Engineer: What kind of surface does this nanobody cover on its target, the damage-inducible protein DinB from Pseudomonadota?

The target sequence is MLLSQFQYKQWSDQRMLNAIQQIDQGKFAEQYAFICQQLNHMLIIEDLFRARLKQQKQPHPKTNSEIVPDFKQLALRLTHSDEDYLDYVQQIQCQQLEQFIDFTFTDQQKGSMQIQEILFHIINHGSYHRGSIARALDQAGVTHPADSYTMFLHVTQHQRREGLAG

The starting nanobody is QVQLQESGGGLVQPGGSLRLSCAASGFTFNSDIMSWVRQAPGEGREWVSFISSGGTFTYYADSVKGRFTIARDNVKNTLYLLMDSLKSDDTAVYYCAKFESTGDEGQTEYWGQGTQVTVSS

In silico complex, binder last:
């Protein structure tokens, strides 16, 4: 289940990144800047939780940054982050999913979450912000890609449209 | 030891085509993001393109979009750059680079020796 969910996130993220590349940045600078801000926020959250899962030093002081990297950097980082999370969920043992991770949020308040809750948060958070980006794509005259788990299954596992599950 | 060896450069006329190759060894090629970077004489490095480990996402700099195609063969451990409609501005040394995020400062850690592309009439 988790592997398929992160494969979906990767698939959807890549389709979104391809759509963003079609924006006329000169004409739709405001939409483009909003999209880059949303990508940056998604990536900061993914970095923070990846460090918590791996018990590494906190990589960011806040959940947003004043300077937003350019799209090339954001696309590269998101591509890497999706591949890294896929590797993580592929290697994790089922009995570890309910283990709690204790950490400190960026507001210095303590937090405790199960590994499976953190992983769901990454999926859910990604979908939320892709929704905002899809709206900005529409405003920029770029048709946003279909973004549903159902569509992911239809295009990646064509046999499911044939009723093989009985 | 990570090794990246570019080939396929040469002298071409404007409007011509070239196919660059990068033979990779010493690491698990199919797990890494790969890129092409070029450096023209007297200029800084310019990211030309990158491709995800599975080949499903590609990025192109605006200067080459529509003319260049990045591809990879994860069976042969080879990265390609197909260059069409070449212009004099494309003259540069082209480097194959292994993209790796270690959580540090660098996102490209290993470079090949480069292959020269010269577009001249």
């Amino acid at each position: 289940m988790l592997l398929s969910q992160f494969q979906y996130k990767q698939w959807s993220d890549q389709r979104m990144l391809n759509a963003i590349q079609q924006i006329d940045q000169g004409k739709f600078a405001e939409q483009y800047a909003f999209i880059c801000q949303q990508l940056n926020h998604m990536l900061i959250i993914e970095d923070l939780f990846r460090a918590r899962l791996k018990q590494q030093k906190q990589p960011h002081p806040k959940t947003n940054s004043e300077i937003v990297p350019d799209f090339k950097q954001l696309a590269l980082r998101l591509t890497h982050s999706d591949e890294d999370y896929l590797d993580y969920v592929q290697q994790i043992q089922c009995q570890q999913l309910e283990q709690f991770i204790d950490f400190t949020f960026t507001d210095q308040q303590k937090g405790s979450m199960q590994i499976q809750e953190i992983l769901f948060h990454i999926i859910n958070h990604g979908s939320y912000h892709r929704g905002s980006i899809a709206r900005a794509l529409d405003q920029a005259g770029v048709t946003h890609p279909a973004d549903s788990y159902t569509m992911f299954l239809h295009v990646t596992q064509h046999q499911r449209r044939e009723g093989l599950a009985g | 030891q990570v090794q990246l060896q570019e080939s396929g450069g040469g002298l071409v006329q404007p409007g011509g085509s070239l196919r660059l190759s990068c033979a990779a060894s010493g690491f698990t090629f199919n797990s890494d993001i790969m890129s092409w970077v070029r450096q023209a004489p007297g200029e800084g490095r310019e990211w030309v393109s990158f491709i995800s480990s599975g080949g499903t996402f590609t990025y192109y700099a605006d200067s080459v979009k529509g003319r260049f195609t990045i591809a990879r063969d994860n069976v042969k451990n080879t990265l390609y750059l197909l260059m069409d409609s070449l212009k004099s501005d494309d003259t540069a040394v082209y480097y194959c680079a292994k993209f790796e995020s270690t959580g540090d400062e660098g996102q490209t850690e290993y470079w090949g020796q480069g292959t020269q592309v010269t577009v001249s009439s």

Analyst: The site is mostly helical, with a little adjoining loop, and it mixes polar and hydrophobic side chains. Every structure and binding effect here comes from computation, and none is measured. Numbering runs sequentially along each chain, without an antibody scheme.

Engineer: Each round mutates the best design so far, the template. How does the nanobody respond to I33Y, in CDR1?

Analyst: The starting design has no reliable placement on the target, so I33 has no assignable partners. The mutation is predicted to be damaging. The tyrosine variant cannot be placed either, which leaves the reason open.

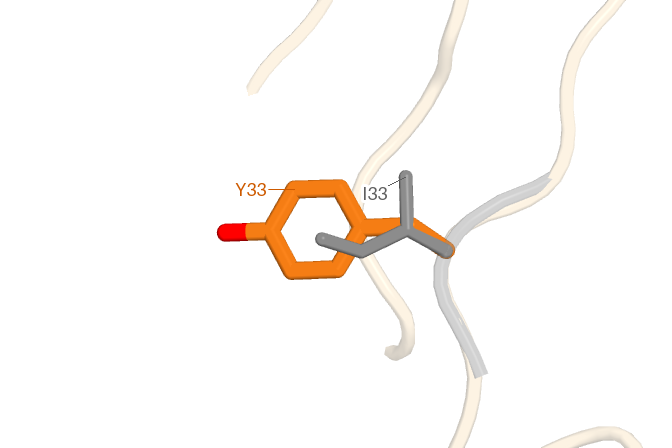
Binder mutation I33Y is shown with the old side chain gray and the new one orange; target residues, blue in these close-ups, are too distant to appear here. Each close-up shows one of several predicted models, with close polar atoms joined by dashes; a bond that most other predictions lack is treated as absent in the text.

Engineer: What about S101E, which puts a negative charge in CDR3?

Analyst: The serine's partners are likewise unknown. This variant scores below the template, and its position is too uncertain to tie the loss to any contact.

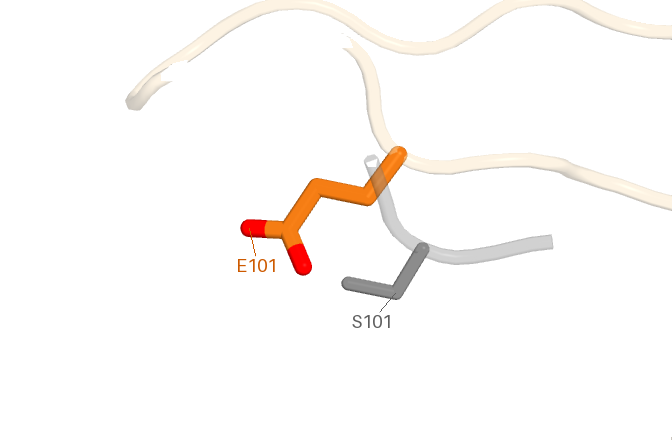
Binder mutation S101E is shown, with no target residue near enough to draw.

Engineer: And I33L together with F57Q, in CDR2?

Analyst: Neither original residue has defined contacts, and with the pair the modelled interaction gets weaker. One mutation reshapes an aliphatic side chain and the other removes an aromatic ring, but their effects cannot be separated, and the complex remains unresolved.

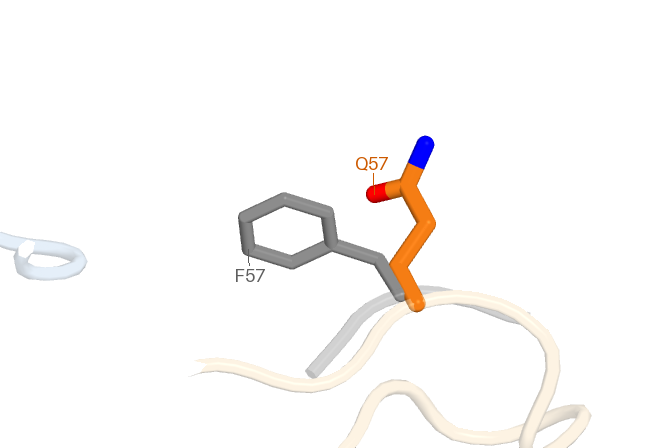
Binder mutation F57Q is shown, with no target residue in drawing range.

Engineer: What does S52G do in CDR2?

Analyst: It strips the side chain from a serine with no established partners, and it scores below the template. No dependable binding mode emerges. Glycine may loosen the loop, though that is only an inference.

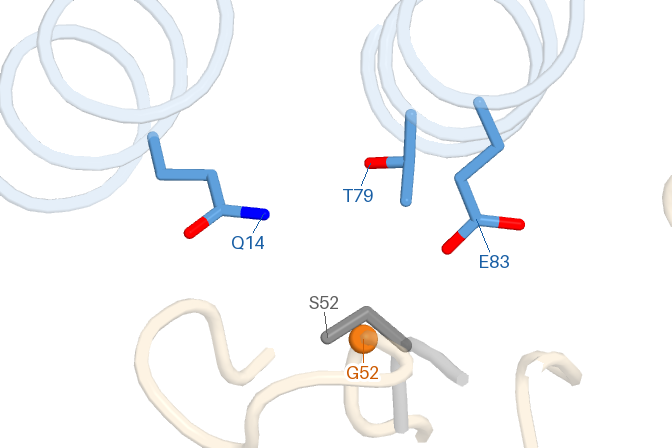
Binder mutation S52G is shown with target Q14, T79 and E83.

Engineer: How about F50V, also in CDR2?

Analyst: What the ring touches is undetermined in this template. Shrinking it to valine is predicted to be damaging, so the starting design stays. The variant has no trustworthy contacts to explain the result.

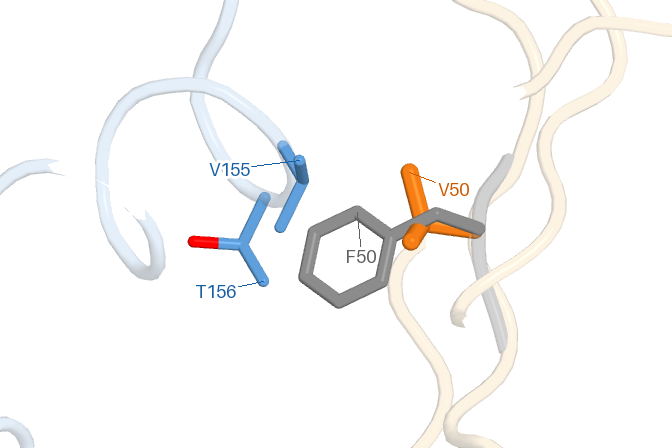
Binder mutation F50V is shown with target V155 and T156.

Engineer: What happens with F99W, in CDR3?

Analyst: F99 has no settled contacts either. The mutation is predicted to be advantageous and becomes the template. The nanobody now takes a defined position, with W99 against target L76 and H80. The larger indole plausibly covers the leucine and histidine, a helical turn apart, more fully than a phenyl ring can.

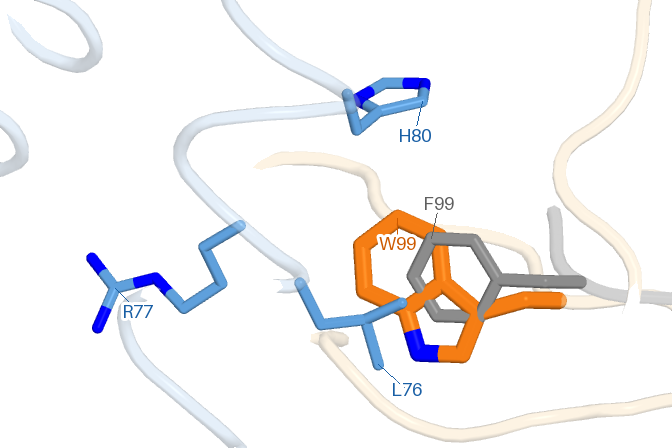
Binder mutation F99W is shown with target L76, R77 and H80.

Engineer: With W99 in place, how do F57I and S101D fare together?

Analyst: In the template, binder F57 lies against target Q14, L17 and N18, and binder S101 meets target H80. The pair scores far below it, and the defined placement disappears. Losing a broad ring could be responsible, as could the acid, given that S101E also loses ground. This round isolates neither.

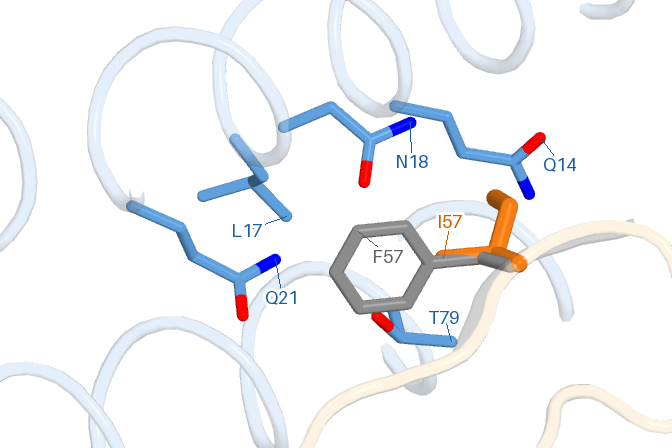
Binder mutation F57I is shown with target Q14, L17, N18, Q21 and T79.

Engineer: And F50K?

Analyst: Binder F50 rests on target A75, L76 and T79. With lysine the modelled interaction gets much weaker, and the nanobody cannot be placed reliably. Burying a charge against this largely nonpolar patch is probably costly. Since valine also scores lower, the ring's size may matter along with its hydrophobicity.

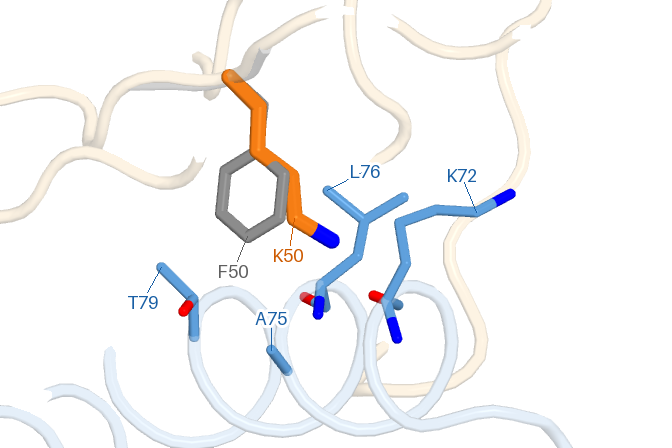
Binder mutation F50K is shown with target K72, A75, L76 and T79.

Engineer: What comes of pairing S101Q and E105Y in CDR3?

Analyst: Binder S101 touches target H80, while E105 has no consistent partner. The variant scores above the template, and both mutations are carried forward. Q101 keeps the H80 contact, and Y105 reaches a target loop, lying against H60 and P61 and hydrogen bonding to H60. That added surface is a plausible reason, although neither mutation can take the credit alone.

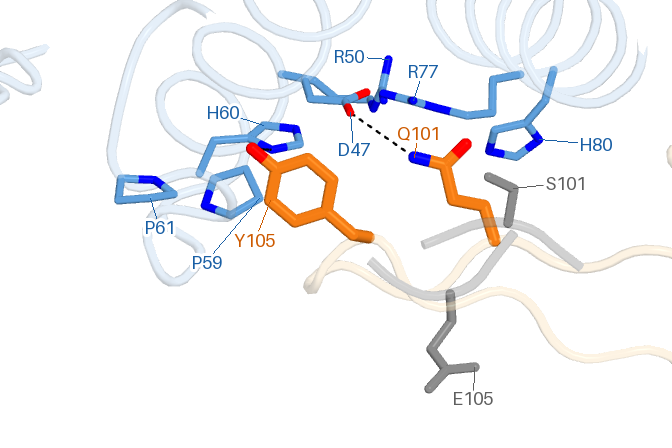
Binder mutations S101Q and E105Y are shown with target D47, R50, P59, H60, P61, R77 and H80.

Engineer: Back in CDR2, what about T56S with F57R?

Analyst: Binder T56 hydrogen bonds to target Q14, and F57 covers target Q14, L17 and N18. The combination is predicted to be severely damaging, leaving no credible arrangement of the complex. Serine retains a hydroxyl, so a flexible cation in place of the ring is the bigger chemical change, but either mutation could contribute.

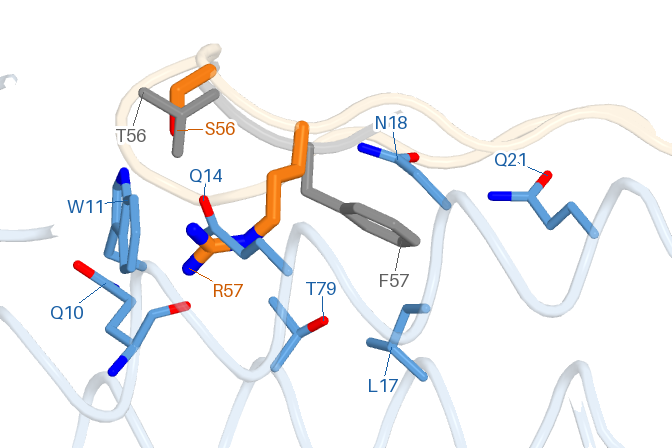
Binder mutations T56S and F57R are shown with target Q10, W11, Q14, L17, N18, Q21 and T79.

Engineer: How does G103P, in CDR3, turn out?

Analyst: The glycine only grazes target P59. With proline the modelled interaction gets much stronger, and this becomes the template. P103 itself makes no lasting contact, but hydrogen bonds appear from binder Q101 to target H80 and from binder Y105 to target Q56. Proline restricts the backbone, so it may hold the loop in a shape that presents its neighbors well.

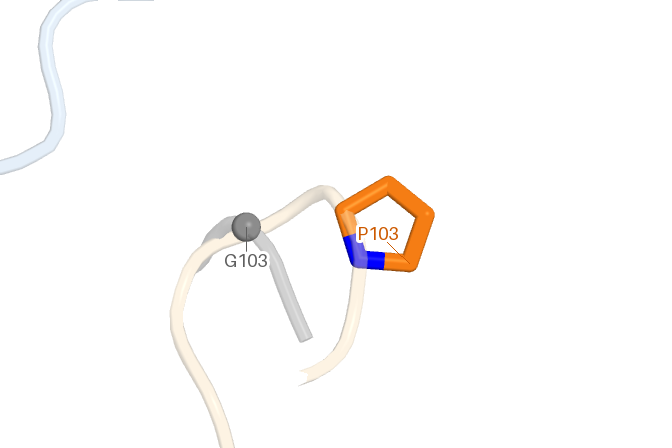
Binder mutation G103P is shown, with no target residue close enough to include.

Engineer: What does S52Y do?

Analyst: Binder S52 sits just within reach of target Q14, T79 and E83. Tyrosine scores far below the template, and the placement becomes uncertain. There is probably too little room for a ring. Taken with the glycine result, this suggests that the position suits a small side chain better than a large one or none.

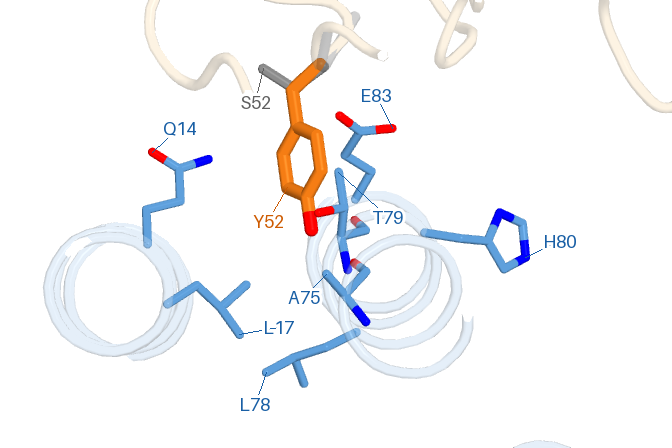
Binder mutation S52Y is shown with target Q14, L17, A75, L78, T79, H80 and E83.

Engineer: And W99N?

Analyst: The tryptophan lies over target L76 and H80. Replacing it is predicted to be damaging, so W99 stays. N99 still touches L76 and forms a hydrogen bond to H80, and some packing appears elsewhere. However, binder Q101 loses its own bond to H80, and binder Y105 loses its packing and backbone hydrogen bond with target A51. Both phenylalanine and asparagine rank under tryptophan, so the indole's bulk may help support the surrounding CDR3 contacts.

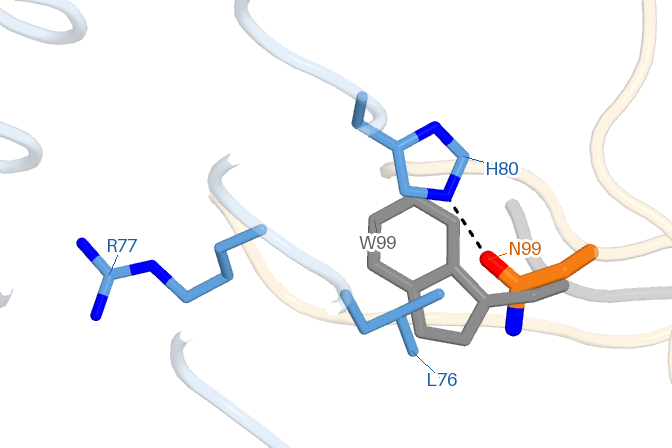
Binder mutation W99N is shown with target L76, R77 and H80.

Engineer: Further along CDR3, what about Q107F?

Analyst: The glutamine brushes target Q73 and R77. With phenylalanine the modelled interaction gets much weaker. F107 only skims Q73, while binder Y59 gains contact with target Q21. A nonpolar ring may suit this polar edge poorly, but these small contact changes do not explain so large a loss.

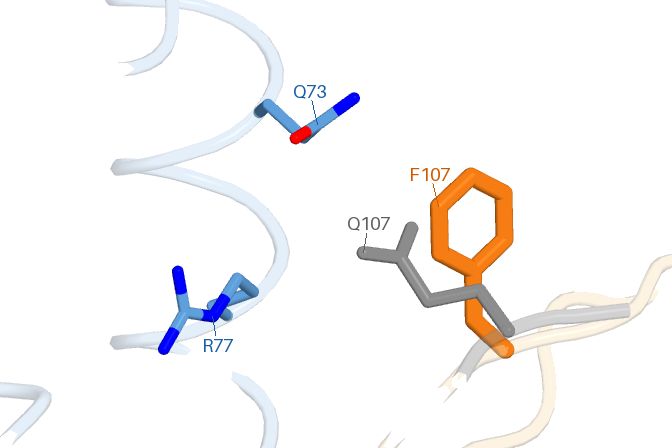
Binder mutation Q107F is shown with target Q73 and R77.

Engineer: F57Y with Y59F moves a hydroxyl from one CDR2 ring to another. What is the effect?

Analyst: Binder F57 contacts target Q14, L17 and N18, and binder Y59 leans on target F71 and K72. The swap scores below the template. Both rings shift, Y57 to target Q10 and Q14, and F59 to target L17, Q21 and A75. Binder F50 and W99 gain some packing, but hydrogen bonds are lost from binder T56 to target Q14 and from framework K65 to the backbone of target Q21. The rearrangement seems to cost more than it returns, though neither mutation is tested alone.

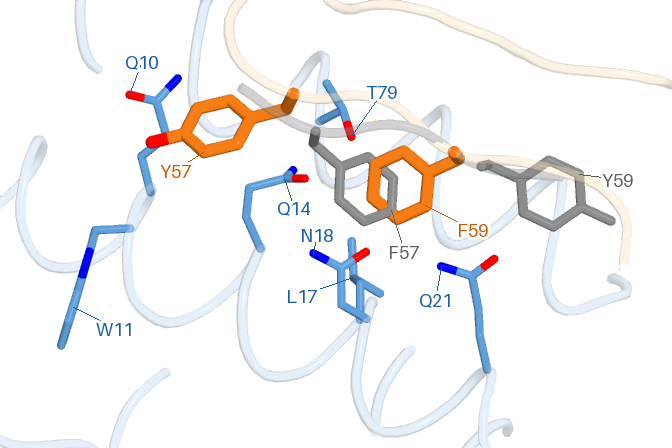
Binder mutations F57Y and Y59F are shown with target Q10, W11, Q14, L17, N18, Q21 and T79.

Engineer: What happens with I33N?

Analyst: Binder I33 now nestles against target L76, T79 and H80. Asparagine is predicted to be strongly damaging, and the nanobody loses its defined position. A polar amide probably cannot replace the hydrophobic packing. Tyrosine also scores lower in the starting background, so shape seems to count too.

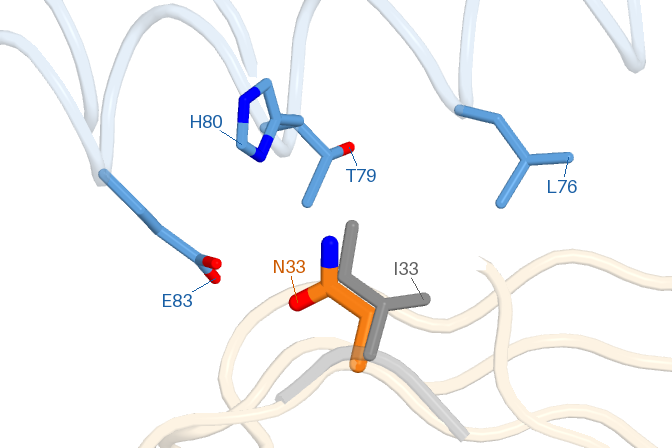
Binder mutation I33N is shown with target L76, T79, H80 and E83.

Engineer: Which design ranks highest overall?

Analyst: The template carrying F99W, S101Q, G103P and E105Y scores far above the start, and its interface is predicted with confidence.

Its sequence is QVQLQESGGGLVQPGGSLRLSCAASGFTFNSDIMSWVRQAPGEGREWVSFISSGGTFTYYADSVKGRFTIARDNVKNTLYLLMDSLKSDDTAVYYCAKWEQTPDYGQTEYWGQGTQVTVSS

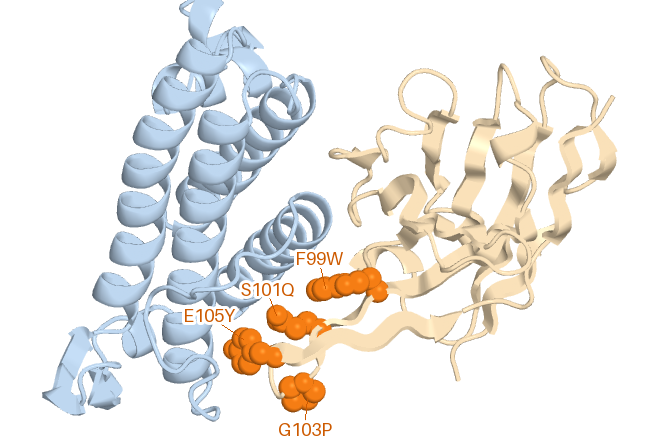
The whole final complex is shown with the target pale blue, the binder pale orange and the side chains that differ from the start as orange spheres.

Engineer: So what does this target want from a binder?

Analyst: The predictions favor hydrophobic cover for the target helix bearing A75, L76, T79 and H80, supplied by a branched aliphatic I33, an aromatic F50 and a large W99. Beside them, binder F57 covers target Q14, L17 and N18, while binder Y59 and framework W47 meet target K72. Every replacement of F57 scores lower, though always alongside another mutation.

Polar groups surround this core in the model. Binder S53 hydrogen bonds to target E83, T56 to target Q14, and the T58 backbone and K65 to target Q21. In CDR3, the neutral amide of Q101 bonds to target R50 and H80. Y105 lies against target D47, A51 and P59 and bonds to Q56 and the A51 backbone, with P103 probably steadying the loop.

On the binder, the predictions argue against a polar or bulky residue at 33, a small or charged one at 50, a smaller one at 99, an acid at 101 and phenylalanine at 107. They favor keeping a small serine at 52, even though it hardly contacts the target.